# Shaping a minibinder for an Armillaria DUF6699 protein

A tryptophan on one of the target's strands offers its broad indole ring to any approaching binder. Our target is a DUF6699 domain-containing protein from Armillaria, possibly a single domain of it, and our binder is a helical miniprotein of 63 residues. Every structure and outcome here is computed, and none has been checked by experiment.

Target sequence: MRGSWHLLYDVITRRFASQPRCDFNELAVQPPVKYLKINLGYALPPIIVYSRSDVAAGVTLQDIFQELFNVFKTKVPPNVFSAMSKPVQTIATEQFKKRTNGKGNVYHDGTLWSDFLGPNRYFAGLSRRAKDDAWDAWFVPGPQ

Starting binder: SKEDRRKLGKFYYAQGLYYVENPDNATKKLVKKVKKMVKKYGPAYGVSKKELKKLLKALKELE

Here is the predicted structure of the unmutated complex.
């Protein structure tokens, strides 16, 4: 699972790094589940992804991709940003500057949650620990 | 904080794994930086010492 990057989904642009080898209607996990708890790690709280399709047996890849996009496009409240450690703030501030072409004020305009991914903006899959009912999301640099 | 170091460890460990498998996507300067950060923060992330040493060795060969 880890170390094999067959899925490289850019959560910002909603594009794959290469031609996708997966069916978006494919079930995200086996056995199928009606919801999937995902630890995004880093600066984000866990999310819950629900099955949205009436015809699918459970949560699909499309359900995950849509929820990742929705979460990562959301602005980070200034008080949440201020509570983060300096190294975390620096990563997000550097990405904010790249995204805005150096225009704007992090404290006035606010970062997006995607800025905390820094260069690791490609979703690369899920892994699961034994006895944990949540899955760990992995984000990696893509091409560039 | 301890939790922040763990999160940074995972962050840089994931970068390292990607660049070892995709060396054309990184400059030697970038690989050196990632190796430094994996060495600094990687121990706080709960990967085995064996896997961490394997990654650091692979990154050294790329720099």
């Amino acid at each position: 699972m880890r170390g094999s990057w067959h899925l490289l989904y850019d959560v910002i642009t909603r594009r794959f790094a290469s031609q996708p080898r997966c069916d978006f209607n494919e079930l995200a996990v086996q056995p199928p589940v009606k919801y999937l708890k995902i630890n995004l790690g880093y600066a984000l709280p866990p999310i819950i992804v629900y099955s949205r399709s009436d015809v699918a047996a459970g949560v699909t890849l499309q359900d995950i991709f849509q929820e990742l996009f929705n979460v990562f496009k959301t602005k980070v409240p200034p008080n949440v940003f201020s509570a983060m450690s300096k190294p975390v703030q620096t990563i997000a501030t550097e990405q904010f500057k790249k995204r805005t072409n150096g225009k704007g004020n992090v404290y006035h305009d606010g970062t997006l949650w995607s800025d905390f991914l820094g260069p690791n903006r490609y979703f690369a899959g899920l892994s699961r620990r034994a006895k944990d009912d949540a899955w760990d999301a992995w984000f990696v640099p893509g091409p560039q | 904080s301890k939790e922040d170091r763990r999160k940074l460890g995972k962050f840089y460990y994931a970068q390292g794994l990607y660049y070892v498998e995709n060396p054309d996507n990184a400059t030697k300067k970038l690989v050196k930086k990632v190796k430094k950060m994996v060495k600094k923060y990687g121990p706080a992330y709960g990967v085995s010492k064996k896997e961490l040493k394997k990654l650091l060795k692979a990154l050294k060969e790329l720099e």

Each step mutates the incumbent, the best design so far. Mutations always refer to the binder, whose first helix supplies most of the starting interface.

## 1. Positions 18 and 21

What does Tyr18Trp/Glu21Leu do? Tyr18 lies against the target's Val140, Pro141 and Gly142, and Glu21 hydrogen-bonds to the target's Trp5. Predicted binding is about unchanged, so the incumbent stays. The larger ring also reaches the target's Trp5, Leu8 and Pro143, while Leu21 has no lasting contact; gain and loss may cancel.

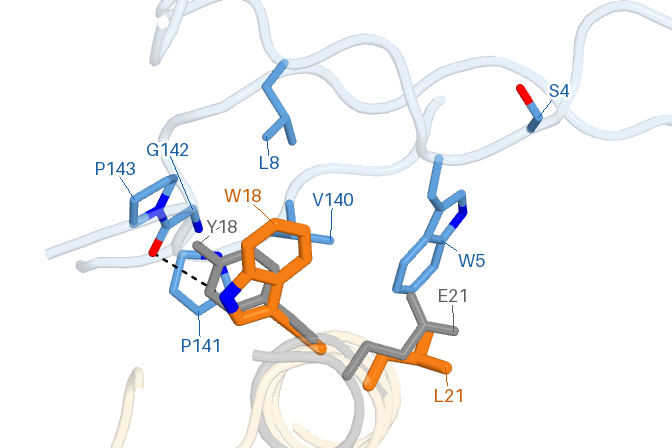
Tyr18Trp/Glu21Leu near target Trp5 and Pro141, with old side chains gray, new ones orange and target residues blue. In every panel, a dashed line is a polar contact in that particular model; a bond that most other predictions lack is treated as absent in the text.

## 2. Positions 4, 11, 21 and 45

How does Asp4Gln/Phe11Val/Glu21Asp/Tyr45Phe fare? Asp4 and Glu21 hydrogen-bond to the target's Ser85 and Trp5. Phe11 rests on its Tyr42, Ile91, Pro119 and Asn120, and Tyr45, from the second helix, on its Trp138. The variant is predicted to bind far worse and cannot be placed reliably. Valine may be too short, but no single mutation can be blamed.

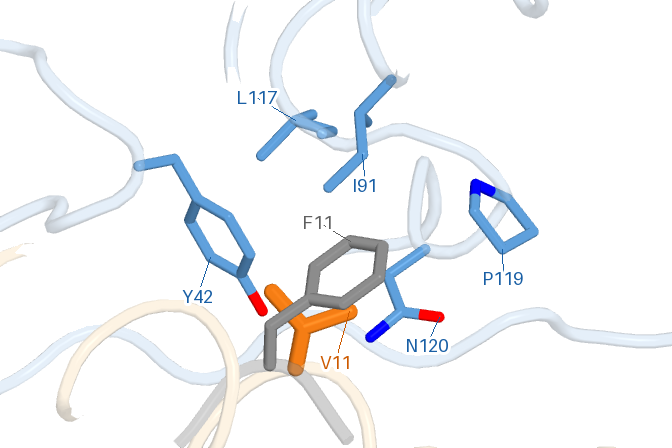
Phe11Val beside target Tyr42, Ile91 and Asn120.

## 3. Position 7

And Lys7Gln alone? Lys7 packs against the target's Tyr42 and hydrogen-bonds to its backbone. The mutation is predicted to boost binding greatly and gives a new incumbent. Gln7 lacks that bond but lies against the target's Gly41 and Tyr42. The binder's Asp4 gains a backbone hydrogen bond to target Ser85 and contact with Val88, while its Phe11 leaves Tyr42. Perhaps the shorter, neutral side chain lets the helix settle better.

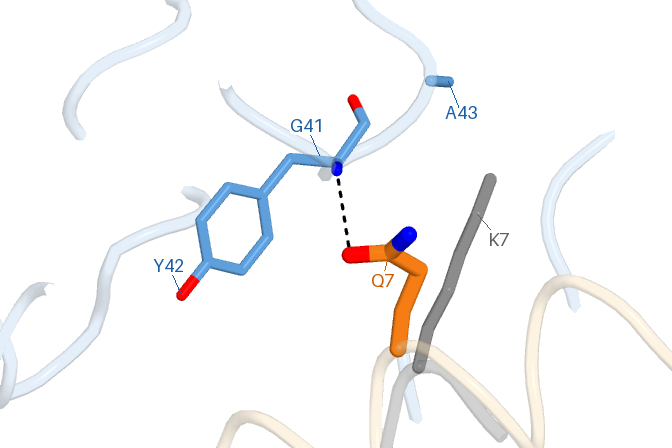
Lys7Gln beside target Gly41 and Tyr42.

## 4. Positions 19 and 21

What follows from Tyr19Asn/Glu21Ala? Tyr19 covers the target's Pro141, and Glu21 now only grazes its Arg2 and Gly3. The pair is computed to be unfavorable and is dropped. Neither replacement holds a contact. Aromatic rings pack well against proline, so losing the tyrosine is a plausible cause.

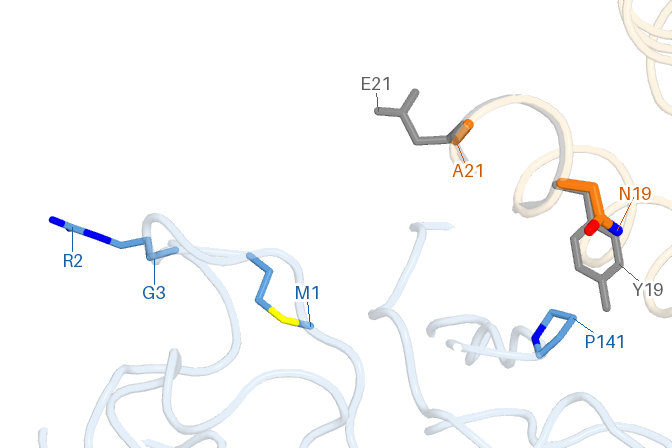
Tyr19Asn/Glu21Ala with target Arg2, Gly3 and Pro141.

## 5. Positions 1 and 5

Does Ser1Asn/Arg5Tyr matter? Ser1 brushes the target's Ser85, and Arg5 has no lasting partner. This design is predicted to bind more tightly and becomes the incumbent. Asn1 stays peripheral, but Tyr5 packs against target Ser85. The added surface may help, though the mutations are not tested separately.

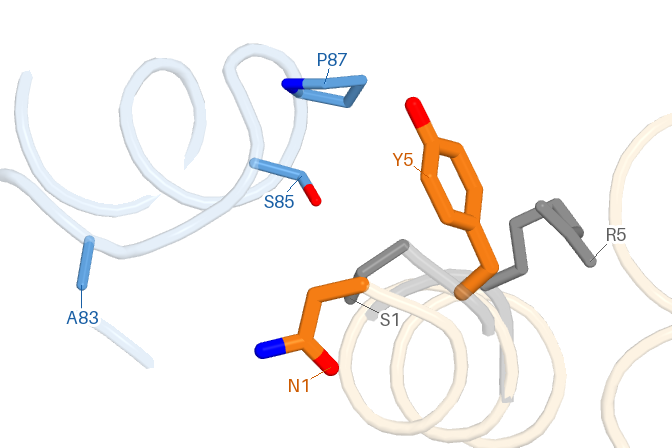
Ser1Asn/Arg5Tyr near target Ala83, Ser85 and Pro87.

## 6. Positions 14, 17, 18 and 45

What about Ala14Phe/Leu17Trp/Tyr18Ile/Tyr45Leu? Ala14 and Tyr45 touch the target's Trp138, Leu17 its Trp5, and Tyr18 both Trp5 and the Val140–Gly142 stretch. The variant is much less likely to bind, by the model, and has no dependable placement. Crowding at 14 and 17, or lost rings at 18 and 45, could be responsible.

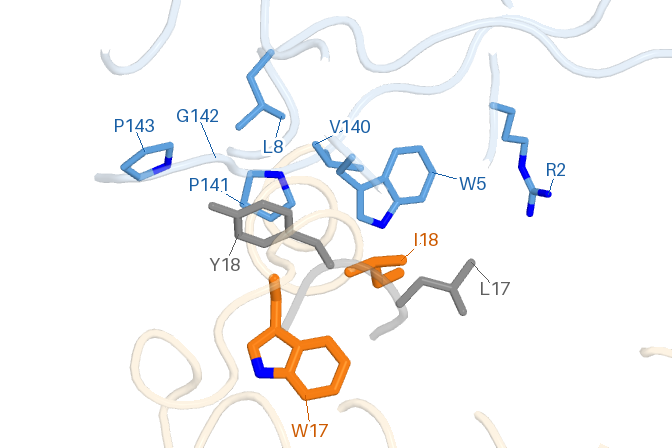
Leu17Trp/Tyr18Ile, laid onto the earlier design's pose, near target Trp5 and Pro141.

## 7. Position 25

What happens with Asn25His? Asn25, in a binder loop, skims the target's Pro143. Predicted binding hardly moves, and the incumbent remains. His25 does pack against the proline, but this edge contact apparently adds little.

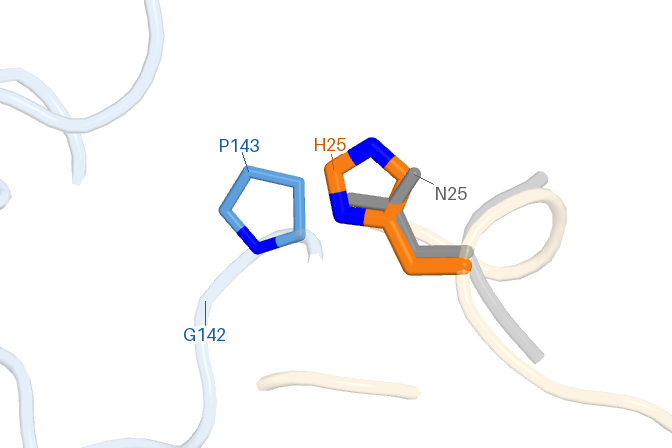
Asn25His beside target Gly142 and Pro143.

## 8. Positions 18 and 21 again

How does Tyr18Leu/Glu21Val compare? Tyr18 spans the target's Trp5 and Val140–Gly142, and Glu21 hydrogen-bonds to that tryptophan. Binding is predicted to be far weaker, with no trustworthy pose. Since step 1 tolerates losing the glutamate, suspicion falls on the missing ring, although valine, a poor helix former, may contribute.

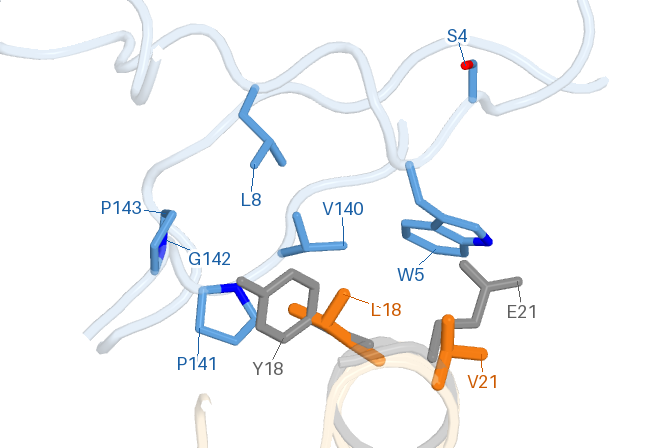
Tyr18Leu/Glu21Val near target Trp5, Val140 and Pro141.

## 9. Positions 1, 7, 8 and 10

What comes of Asn1Trp/Gln7Asn/Leu8Glu/Lys10Arg? Asn1 grazes the target's Ala83 and Ser85, Gln7 meets its Gly41 and Tyr42, and Leu8 covers its Pro87 and Val88. Lys10 lies along target Trp138 and hydrogen-bonds to the Ala137 backbone. The set is computed to be highly unfavorable, leaving the pose uncertain. A charge against nonpolar proline and valine is one possible cause.

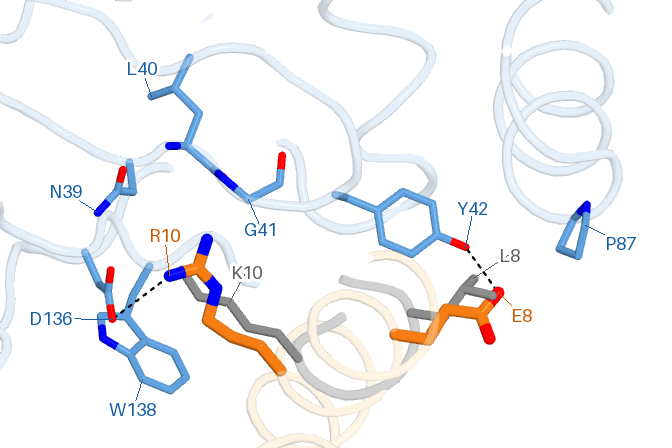
Leu8Glu/Lys10Arg with target Tyr42, Pro87 and Trp138.

## 10. Positions 10, 14, 18 and 41

Where does Lys10Tyr/Ala14Trp/Tyr18Ser/Tyr41Met lead? Lys10 and Ala14 rest on the target's Trp138, Tyr18 lies by its Trp5 and Pro141, and Tyr41 brushes its Pro87. The model predicts far worse binding and finds no convincing arrangement. New bulk may crowd target Trp138, while serine cannot cover what Tyr18 does.

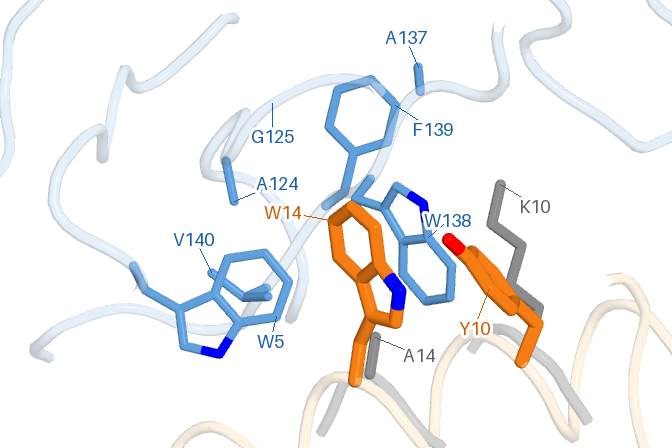
Lys10Tyr/Ala14Trp, laid onto the earlier design's pose, near target Ala137 and Trp138.

## 11. Positions 8, 11, 12 and 18

What would you expect of Leu8Ala/Phe11Ile/Tyr12Trp/Tyr18Leu? Leu8 contacts the target's Pro87 and Val88, and Phe11 its Ile91, Pro119 and Asn120. Tyr12 grazes target Ile91, and Tyr18 spans Trp5 and Val140–Gly142. These mutations are predicted to diminish binding sharply, and no reliable complex emerges. The replacements are hydrophobic, so shape and reach probably matter too.

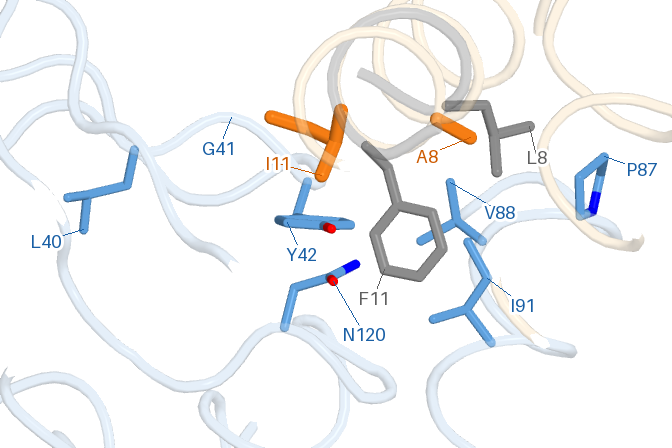
Leu8Ala/Phe11Ile near target Pro87, Val88 and Ile91.

## 12. Positions 4 and 7

How about Asp4Phe/Gln7Leu? Asp4 hydrogen-bonds to the side chain and backbone of the target's Ser85, and Gln7 packs on its Gly41 and Tyr42. The variant is predicted to bind much more weakly, and its position is unresolved. Phenylalanine cannot make aspartate's hydrogen bonds, though leucine may share the blame.

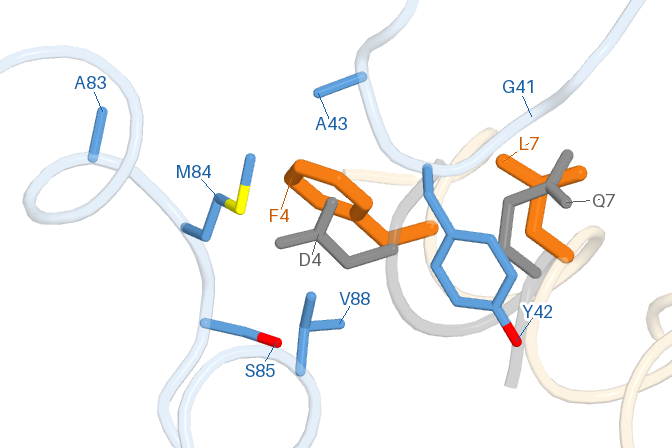
Asp4Phe/Gln7Leu near target Tyr42, Ser85 and Val88.

## 13. Positions 4, 5, 6 and 10

What does Asp4Glu/Tyr5Ala/Arg6Ile/Lys10Asn change? Asp4 and Tyr5 engage the target's Ser85, Arg6 sits near its like-charged Arg129, and Lys10 holds its Ala137 and Trp138. The combination is computed to be strongly unfavorable. Glu4 still bonds to Ser85 but loses its backbone and Val88. Ala5 and Ile6 have no stable contacts, and Asn10 only skims Trp138. These losses seem to outweigh any relief from charge repulsion.

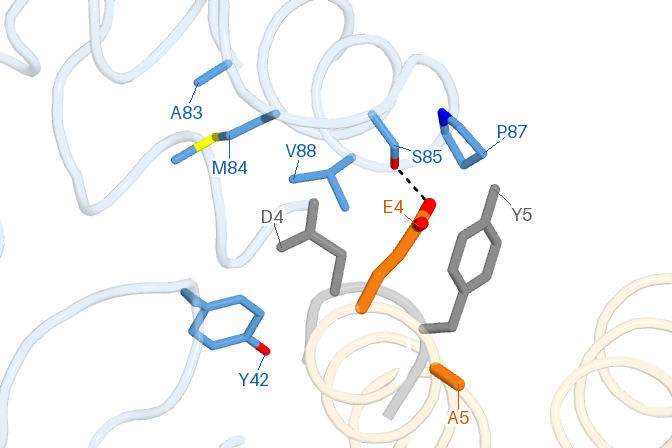
Asp4Glu/Tyr5Ala beside target Ser85, Pro87 and Val88.

## 14. Position 15

What does one methylene do in Gln15Asn? Gln15 hydrogen-bonds to the target's Asn120 and packs against it and Pro141. Predicted binding falls steeply. Asn15 keeps the bond but loses the packing. The binder's Phe11 gains target Leu117 but loses its backbone bond to Asn120, and its Tyr5 and Tyr13 leave target Ser85 and Trp138. The shorter side chain may pull the helix out of position.

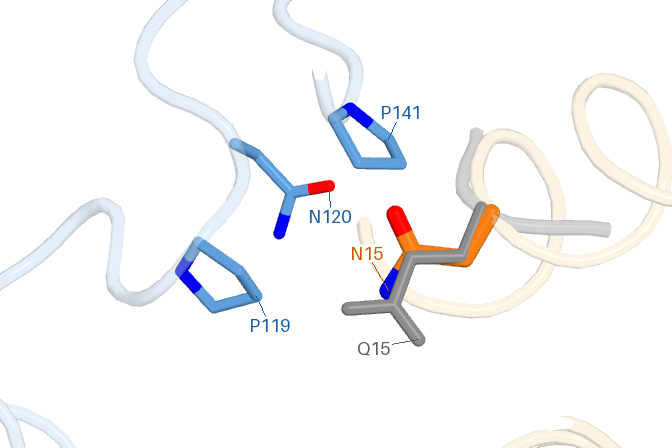
Gln15Asn beside target Asn120 and Pro141.

## 15. Positions 11, 12, 25 and 42

And Phe11His/Tyr12Phe/Asn25His/Gly42Ala? Phe11 touches the target's Ile91, Pro119 and Asn120, Tyr12 and Asn25 graze its Ile91 and Pro143 respectively, and the binder's Gly42 has no steady contact. The variant is predicted to bind better and takes over as incumbent. His11 gives up Pro119 but adds a side-chain hydrogen bond to Asn120. Phe12 packs on Ile91 and His25 on Pro143, while Ala42 may stabilize the second helix. His25 alone changes little in step 7, and the others cannot be separated.

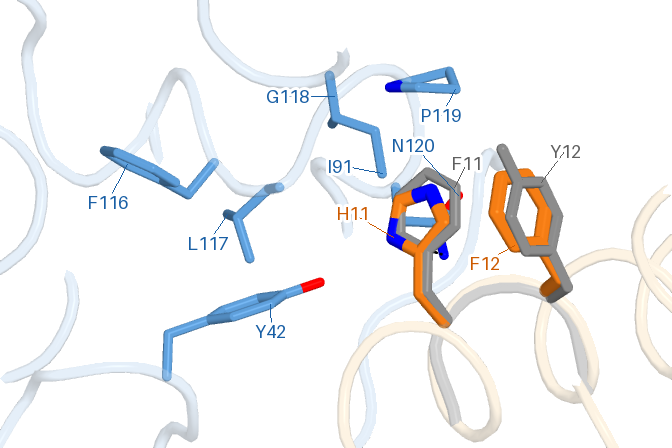
Phe11His/Tyr12Phe near target Ile91, Pro119 and Asn120.

## 16. Position 4

What does Asp4Ala tell us? Asp4 hydrogen-bonds to the target's Ser85 and touches its Val88. By the model, the mutant is far less likely to bind. Ala4 scarcely reaches Ser85, and the binder's Tyr5 loses target Ser85 and Pro87, although His11 gains a bond to target Tyr42. The aspartate appears to anchor this end of the helix.

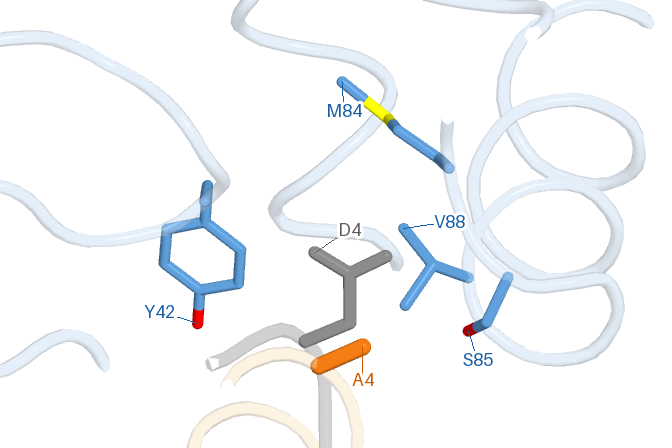
Asp4Ala beside target Ser85 and Val88.

## 17. Position 22

What is the effect of Asn22Leu? Asn22, in a binder loop, only brushes the target's Trp5. The mutation is predicted to diminish binding greatly, with no credible pose. So faint a contact does not explain this; asparagine may instead support the loop's shape.

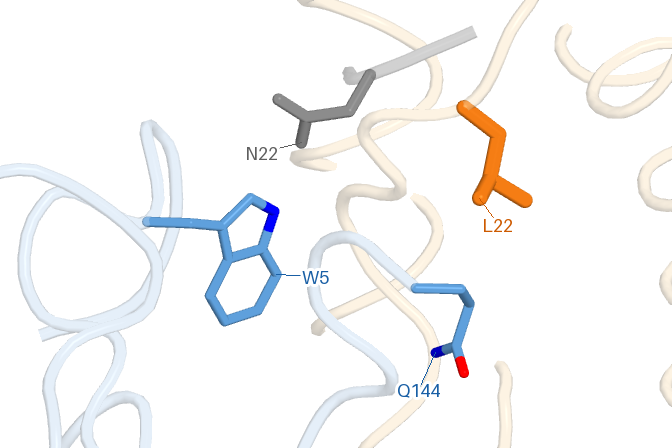
Asn22Leu, laid onto the earlier design's pose, near target Trp5 and Gln144.

## What this target wants

The best design comes from step 15 and carries Ser1Asn/Arg5Tyr/Lys7Gln/Phe11His/Tyr12Phe/Asn25His/Gly42Ala. It is predicted to bind far better than the start, with a confidently modelled interface.

Final binder: NKEDYRQLGKHFYAQGLYYVENPDHATKKLVKKVKKMVKKYAPAYGVSKKELKKLLKALKELE

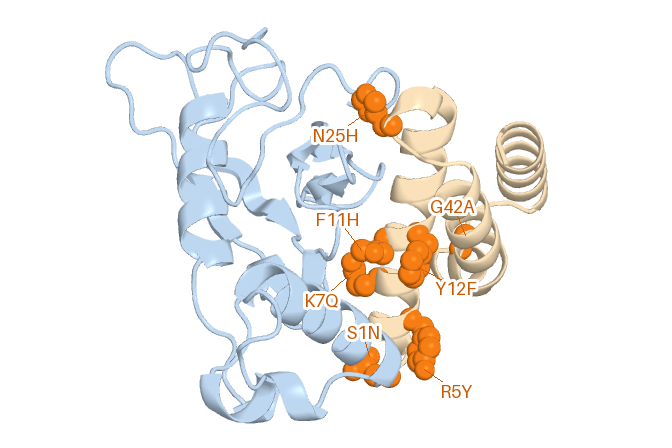
The final complex, with the target pale blue, the binder pale orange and side chains that differ from the start as orange spheres.

Single mutations give the firmest lessons. The predictions favor aspartate at binder position 4 for the target's Ser85, glutamine at 7 against its Gly41 and Tyr42, glutamine at 15 reaching its Asn120 and Pro141, and asparagine at loop position 22.

Combined mutations point more tentatively to rings at binder positions 5, 11, 12, 18 and 19: tyrosine by target Ser85, histidine by Asn120, phenylalanine on Ile91, tyrosine or tryptophan between Trp5 and Pro141, and tyrosine on Pro141. They also support keeping the binder's Leu8 against target Pro87 and Val88, and its Lys10, small Ala14 and Tyr45 around target Trp138.

The predictions argue against replacing Asp4, shortening Gln15 or putting leucine at 22. With less certainty, they also disfavor losing the ring at 11 or 18, placing a charge at 8, and adding bulk at 14.